Student: The target is a RiboL-PSP-HEPN domain-containing protein from Pseudomonadota.

Target sequence: MSFYQRIDNAIEICRQHVNQLDPTNIKDKELETYLVAGLVVLIVSEYEEYLESLFSKRADLCGDLHAANYIKKTLSQKFRSPDLSKINETLSRFDGVYKESFLNNIENSPEHAAWDSLMKARHAVVHKKGSLNLTFGELHQKYPLTKAVISQVESVLGVTS

Starting minibinder: NDDDKDERRAKLYRAAQDELIDKLKELSAEIGNLTPAEYRKKLKQAFKEFEEKLKKIDEESQQ

Co-folded model of the target and the binder:
Amino acid sequence: MSFYQRIDNAIEICRQHVNQLDPTNIKDKELETYLVAGLVVLIVSEYEEYLESLFSKRADLCGDLHAANYIKKTLSQKFRSPDLSKINETLSRFDGVYKESFLNNIENSPEHAAWDSLMKARHAVVHKKGSLNLTFGELHQKYPLTKAVISQVESVLGVTS
Amino acid sequence: NDDDKDERRAKLYRAAQDELIDKLKELSAEIGNLTPAEYRKKLKQAFKEFEEKLKKIDEESQQ
């Protein structure tokens, strides 16, 4: 599965529509906000699913079916719009060395800021759509940076899916 | 159980997202035949339908 290809295709389609909008028209700015909201929902949904699959695969490596199932059920209940604090918490429950390795490479980086900005945008879409101030251009710039968070989790856990 | 509900919610979200993207593709292909007012109306309607589907999915997941 290439969820990055799904995201890239959606971004390109939305870019085509943003290009048809007048940035000085207030109704067109509202339509741009809808396009960005749709992309945020899609991107975060793909990331939630993929991160859960990475942690689940790591749990399966322990070789105990019941313990792995318990871990997987716990993950599905807690893993919605996970900011870096939630990712760190989850990593540390497997091993504190995982948390340390992750933080050493991601803390205080543009990638950290981009990831948390994306998750904050997702919360805004659900609860206060009028407060979503992220433009398409900003999302387009931030999204590539968020991939580093995924790659770092893969590297720390030693798994891919 | 909770795992089945999470998997069903994820599948329904993905289906709604795919439907939105398909509608946007179709709109891109016909944009040359639309007035600006017609285009904006169709775009807004596509997102209204998408939002309504997400609300339904979220409500069903809370049962």
């Amino acid at each position: 599965m290439s969820f990055y290809q799904r995201i890239d295709n959606a971004i390109e389609i939305c870019r085509q529509h943003v290009n048809q909008l007048d940035p000085t028209n207030i109704k067109d700015k509202e339509l741009e906000t809808y396009l960005v909201a749709g992309l945020v929902v899609l991107i975060v949904s793909e990331y939630e699913e993929y991160l859960e699959s990475l942690f689940s695969k790591r749990a399966d490596l322990c070789g105990d079916l019941h313990a792995a199932n318990y871990i997987k059920k716990t993950l599905s209940q807690k893993f919605r719009s996970p900011d870096l604090s939630k990712i760190n918490e989850t990593l540390s429950r497997f091993d504190g060395v995982y948390k340390e390795s992750f933080l050493n490479n991601i803390e205080n980086s543009p990638e950290h800021a981009a990831w948390d900005s994306l998750m904050k945008a997702r919360h805004a879409v659900v609860h206060k759509k009028g407060s979503l101030n992220l433009t398409f251009g900003e999302l387009h710039q931030k999204y590539p940076l968020t991939k580093a968070v995924i790659s770092q989790v893969e590297s720390v856990l030693g798994v891919t899916s | 159980n909770d795992d089945d509900k999470d998997e069903r919610r994820a599948k329904l979200y993905r289906a709604a997202q795919d439907e939105l993207i398909d509608k946007l593709k179709e709109l891109s292909a016909e944009i040359g035949n639309l007035t600006p007012a017609e285009y904006r109306k169709k775009l807004k309607q596509a997102f209204k339908e998408f939002e309504e589907k997400l609300k339904k999915i979220d409500e069903e997941s809370q049962q």

Tutor: Every structure and binding outcome here comes from prediction, not measurement.

Student: The binder's F47, in helix 2, rests against the target's Y34 and L35. Is predicted binding enhanced by F47→D?

Tutor: No, greatly diminished, and the model cannot place the binder reliably. Burying a carboxylate against these hydrophobic side chains is probably costly. The starting design remains the running best.

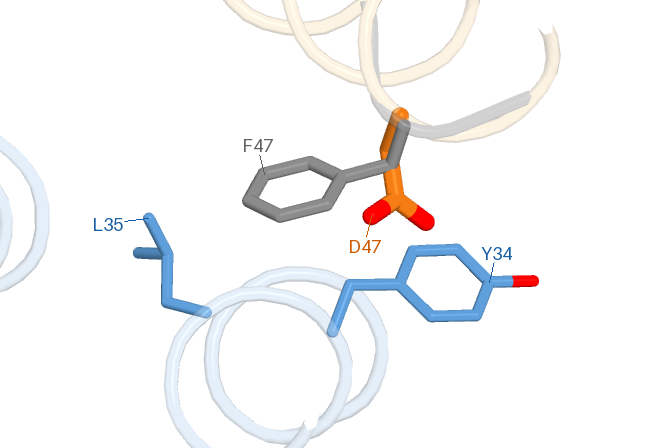
F47→D on the earlier pose beside the target's Y34 and L35, with the old side chain gray, the new one orange and target residues blue. In every panel, a dashed line is a polar contact in that particular model; the description keeps to bonds found in a majority of the models.

Student: In helix 1, D3 and S28 hydrogen-bond to the target's S76 and H17 respectively, and I21 contacts its A10. If we introduced D3→Q + I21→V + S28→L, should we expect improvement?

Tutor: No, expect a steep decline, with no dependable binding mode. Leucine lacks serine's hydroxyl and valine has less reach than isoleucine, but the substitutions cannot be judged separately.

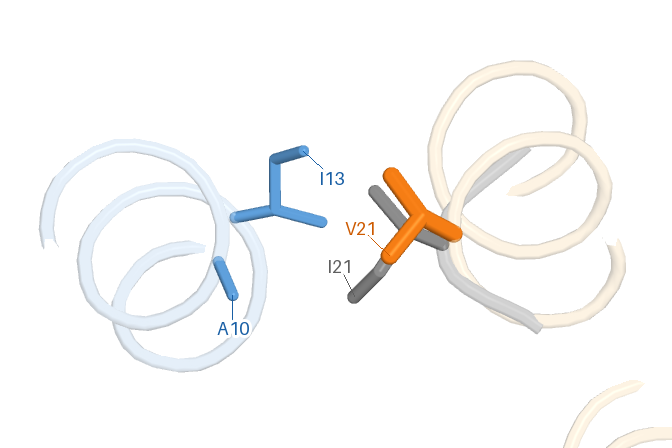
I21→V on the earlier pose, near the target's A10 and I13.

Student: Besides D3's bond, R9 lies near the target's like-charged R80, and Y39 leans on its H17 and Q20, hydrogen-bonding to H17. Would D3→N + R9→F + Y39→V lose grip?

Tutor: Yes, its predicted grip loosens sharply, leaving its position uncertain. Losing tyrosine's ring and hydroxyl is a plausible cause, though either other substitution could contribute.

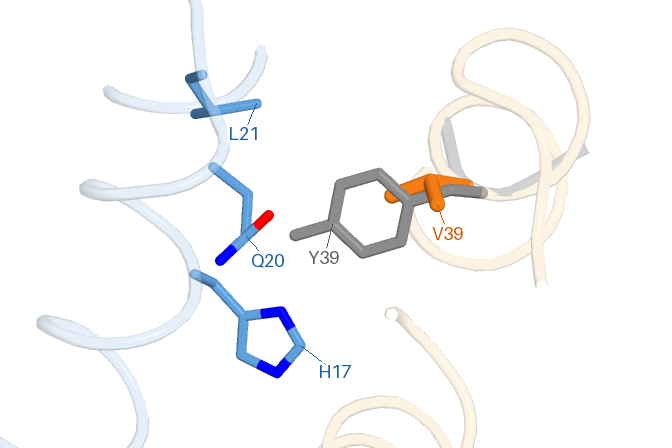
Y39→V on the earlier pose, near the target's H17, Q20 and L21.

Student: Q17 touches the target's L42 and hydrogen-bonds to its S45, D18 forms a salt bridge with its R6, and F50 grazes its G38 and V41. Evaluate Q17→R + D18→A + F50→G.

Tutor: Predicted affinity decreases greatly, and no convincing complex emerges. The salt bridge is removed, arginine adds bulk, and glycine may destabilize helix 2. Any of these could matter.

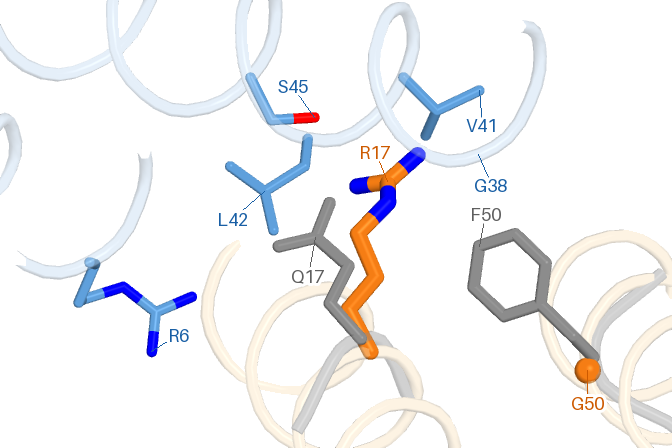
Q17→R and F50→G on the earlier pose, with the target's R6, G38, V41, L42 and S45.

Student: Back to F47, against the target's Y34 and L35. Is predicted binding enhanced by F47→M?

Tutor: Yes, greatly enhanced, and this becomes the running best. M47 keeps both contacts, while the binder's L43 gains the target's L35 and K48 gains its Y34. Unlike aspartate, methionine preserves the hydrophobic character, and its flexibility probably lets helix 2 settle more snugly than a rigid ring allows.

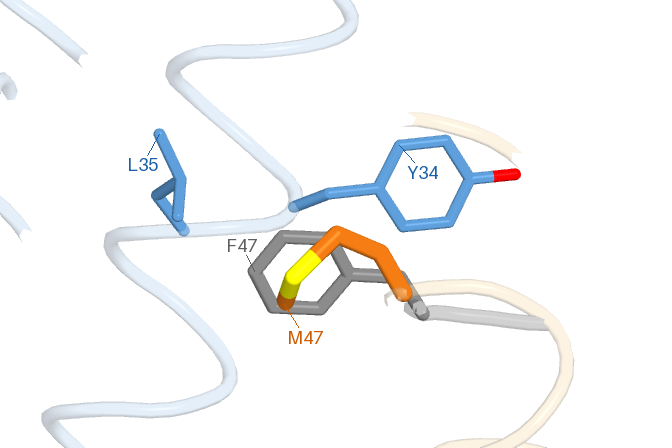
F47→M beside the target's Y34 and L35.

Student: Y13, L27 and K48 now meet the target's V41, H17 and Y34, respectively. Should we expect improvement from Y13→R + L27→Y + K48→M?

Tutor: No, expect a large decline, with no trustworthy placement. Arginine brings charge to a hydrophobic contact, and tyrosine may crowd the target's H17, but neither explanation is tested alone.

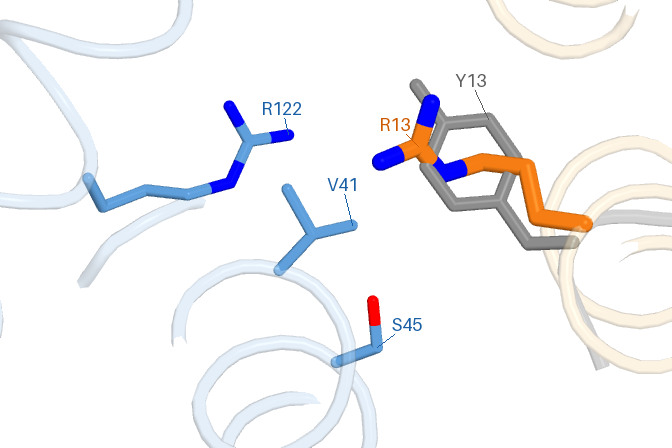
Y13→R on the earlier pose, near the target's V41, S45 and R122.

Student: Q17 sits against the target's L42 and bonds to its S45. Would Q17→R by itself lose grip?

Tutor: Yes, the modelled grip loosens greatly. The binder adopts a different pose, where R17 forms a salt bridge with the target's D28 and touches its L31. The original site apparently suits a neutral amide better than a long cation, and a new salt bridge elsewhere does not compensate.

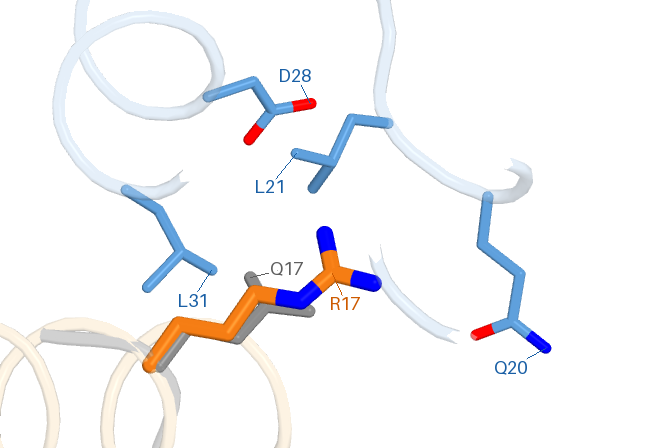
Q17→R near the target's Q20, L21, D28 and L31, with the old binder laid onto the new pose.

Student: D6, early in helix 1, makes a salt bridge with the target's R80. Evaluate D6→Q.

Tutor: There is no discernible effect on predicted affinity, so the running best stands. Q6 only brushes the target's S76 and R80. The bridge seems dispensable, perhaps because water competes for charges at the interface's edge.

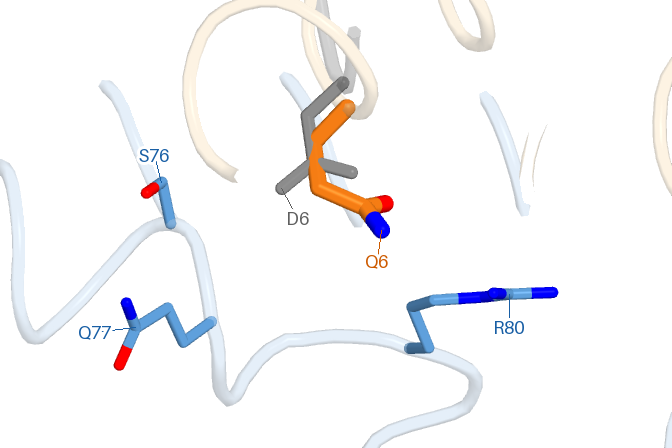
D6→Q near the target's S76, Q77 and R80.

Student: R9 touches the target's R80 and is near its R122, both also positive. I21 meets its A10, and K25 its I13. Is predicted binding enhanced by R9→V + I21→M + K25→R?

Tutor: No, essentially unaltered, and nothing is carried forward. V9 hardly reaches the target's R80, M21 spreads across its A10, I13 and L42, and R25 keeps its I13. These positions seem to tolerate some variety, although gains and losses could be cancelling.

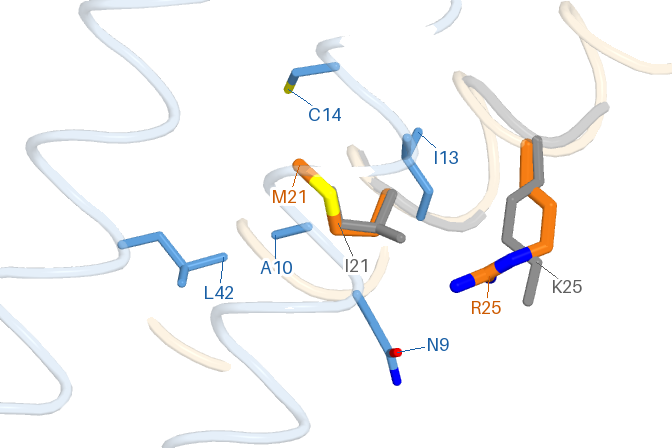
I21→M and K25→R with the target's N9, A10, I13, C14 and L42.

Student: L54, in helix 2, lies against the target's V41. Should we expect improvement from L54→D?

Tutor: No, expect a severe decline; the model finds no reliable arrangement. As at binder position 47, aspartate probably puts charge where a nonpolar surface is needed. It may also disturb packing between the binder's helices.

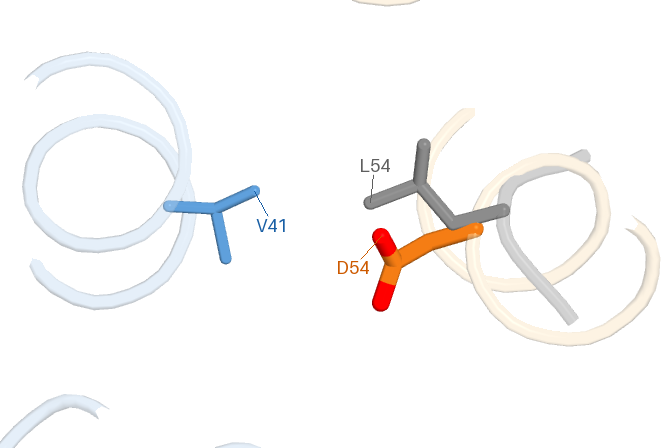
L54→D on the earlier pose, beside the target's V41.

Student: R40 forms a salt bridge with the target's D28, hydrogen-bonds to its Q20 backbone and touches its L31. Would R40→H lose grip?

Tutor: Yes, its predicted grip loosens markedly. H40 still touches the target's L31 and hydrogen-bonds to D28, but the salt bridge and backbone bond disappear. The binder's D3 also loses the target's K73, and K48 loses its Y34. Shorter and mostly neutral, histidine likely cannot supply arginine's reach and charge.

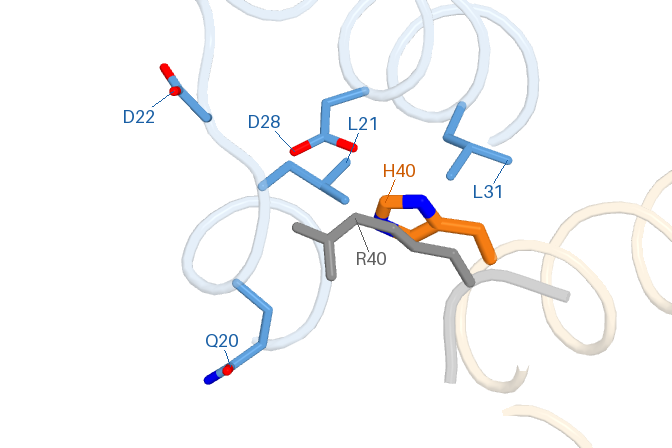
R40→H with the target's Q20, L21, D22, D28 and L31.

Student: D3 contacts the target's K73 and S76, R9 its R80, and L43 its L31 and L35. Evaluate D3→E + R9→K + L43→I.

Tutor: Predicted affinity decreases greatly, with no clear docking position. All three are conservative, and the contacts do not explain the loss. Isoleucine's branching near the backbone might fit poorly, but that is conjecture.

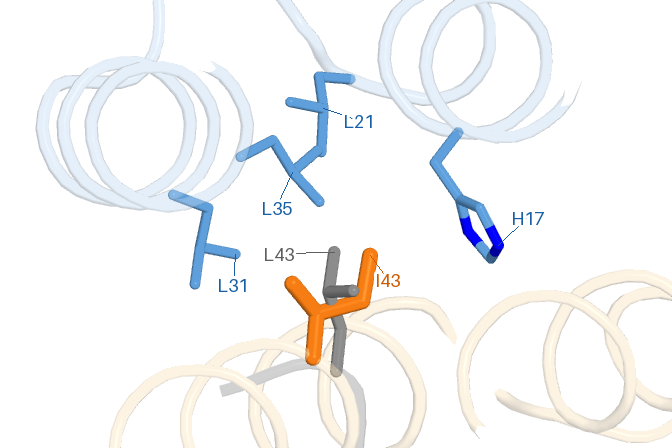
L43→I near the target's H17, L21, L31 and L35.

Student: D2 has no lasting target contact, the binder's A10 just grazes the target's E49, and K44 touches its L31. Is predicted binding enhanced by D2→E + A10→K + K44→L?

Tutor: Yes, enhanced, and all three join M47 in the new running best. K10 lies along the target's E49 and forms a salt bridge with its E52, while L44 covers its L31 and Y34. E2 makes no steady contact, and D3 loses the target's K73. A cation facing acids and a leucine facing hydrophobic residues both make sense, though neither can take the credit alone.

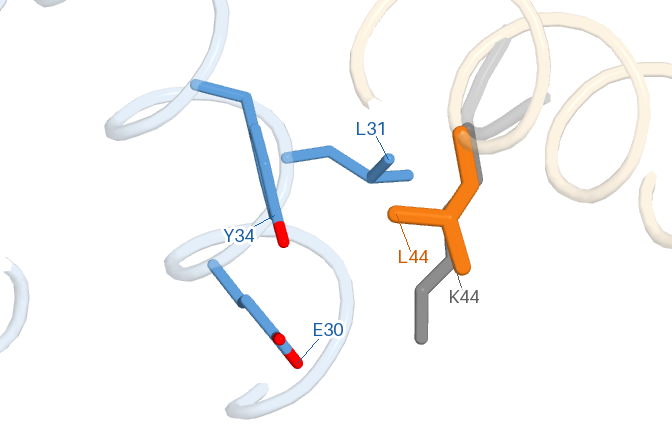
K44→L with the target's E30, L31 and Y34.

Student: K10 now engages the target's E49 and E52, D18 pairs with its R6, and K25 touches its I13. Should we expect improvement from K10→A + D18→K + K25→R?

Tutor: No, expect a large decline, with the binder's placement unresolved. Earlier designs accommodated alanine at 10 and arginine at 25, so suspicion falls on K18, which would face the target's positive R6. That remains an inference.

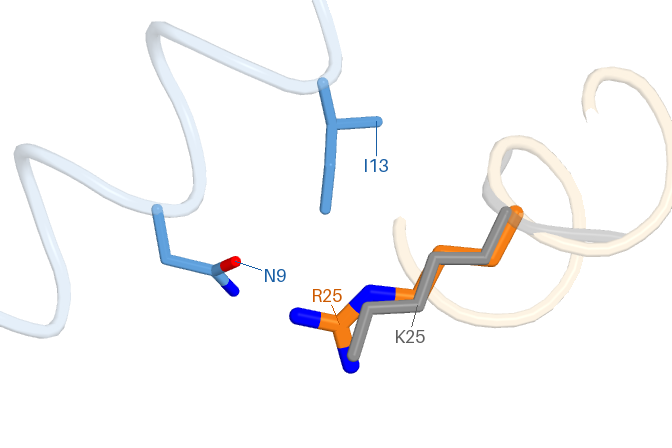
K25→R on the earlier pose, near the target's N9 and I13.

Student: R9 touches the target's R80, I31 touches its Q20, and E51 forms a salt bridge with its K129. Would R9→P + I31→T + E51→R lose grip?

Tutor: Yes, the predicted grip loosens, so these are dropped. P9 has no steady contact, T31 only skims the target's Q20, and R51 trades the bridge for contact with its Y34. The binder's E7 gains a hydrogen bond to the target's S76 and I21 reaches its L42, but K10 loses its E49 and Q17 loses a bond to its R6. Proline may distort helix 1, and the charge reversal may also cost.

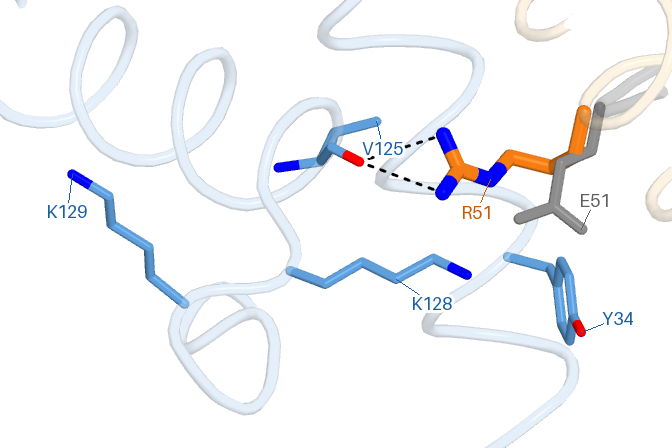
E51→R with the target's Y34, V125, K128 and K129.

Student: I21 meets the target's A10, L44 covers its L31 and Y34, and F50 lightly touches its G38 and V41. Evaluate I21→H + L44→K + F50→N.

Tutor: Predicted affinity decreases greatly, and no credible pose remains. Three hydrophobic side chains become polar together, possibly weakening both the interface and the binder's core. Earlier designs docked with lysine at 44, so that reversal is unlikely to explain everything.

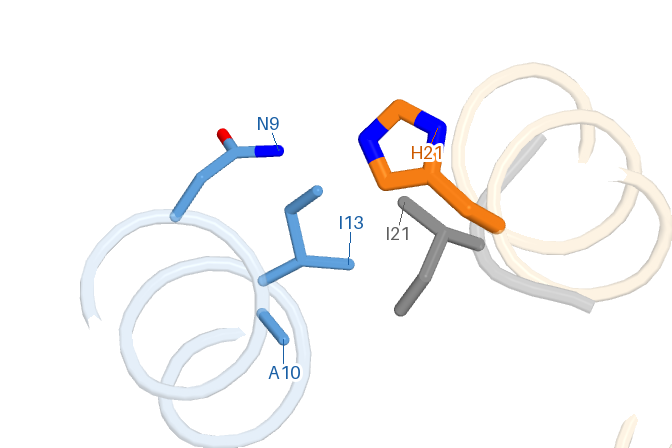
I21→H on the earlier pose, near the target's N9, A10 and I13.

Student: R9 lies against the target's R80, D18 bridges to its R6, and K25 rests on its I13. Is predicted binding enhanced by R9→H + D18→W + K25→S?

Tutor: No, diminished. W18 spreads over the target's R6, A10, L42 and E46, hydrogen-bonding to E46, and I21 gains its L42. However, the salt bridge goes, H9 has no steady partner, and S25 scarcely reaches the target's I13. K10 loses the target's E49, while R14's packing and Q17's bond with its R6 disappear. The bulky ring may displace its neighbours, though its effect is not isolated.

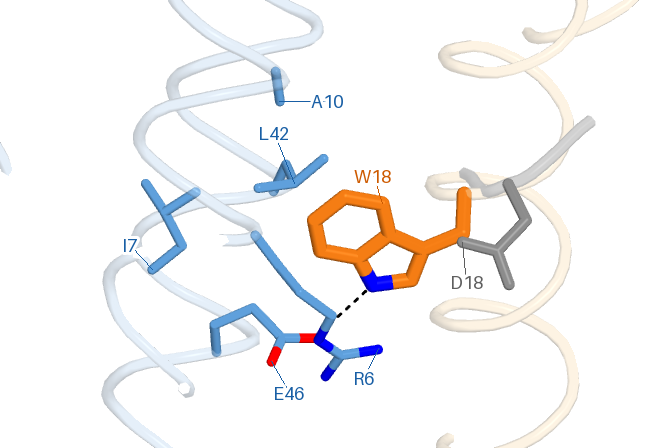
D18→W with the target's R6, I7, A10, L42 and E46.

Student: Which design is best overall?

Tutor: The one carrying D2→E + A10→K + K44→L + F47→M. It is predicted to bind far better than the start, with a confidently modelled interface.

Final sequence: NEDDKDERRKKLYRAAQDELIDKLKELSAEIGNLTPAEYRKKLLQAMKEFEEKLKKIDEESQQ

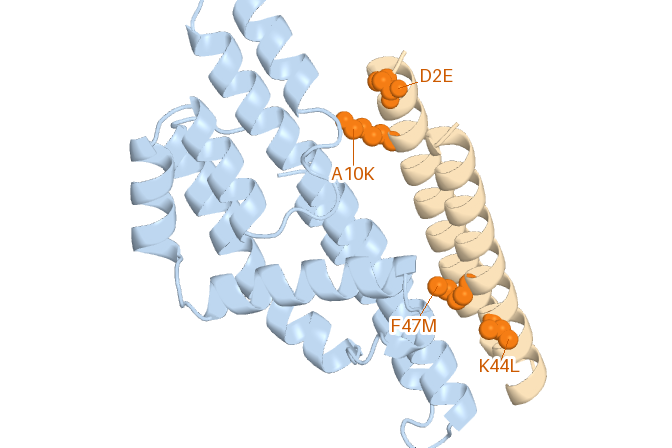
The final complex, with the target pale blue, the binder pale orange and side chains that differ from the start as orange spheres.

Student: What does this target want from a binder?

Tutor: The predictions favor hydrophobic side chains along helix 2: L43, L44 and M47 over the target's L31, Y34 and L35, and L54 against its V41. Single substitutions support methionine at 47, leucine at 54, arginine at 40 to reach the target's D28 and Q20 backbone, and glutamine at 17 beside its L42 and S45.

Evidence from combined substitutions is less certain, but favors opposite charges: K10 with the target's E52, D18 with its R6, and E51 with its K129. It also supports keeping nonpolar residues at 21 and 50, Y13 against the target's V41, and S28 and Y39 bonded to its H17. Binder positions 6 and 9 look more forgiving.

The predictions argue against aspartate at 47 or 54, arginine at 17 and histidine at 40, and more tentatively against positive charge at 18 or helix-breaking residues. Extra contacts at one position do not guarantee better predicted binding.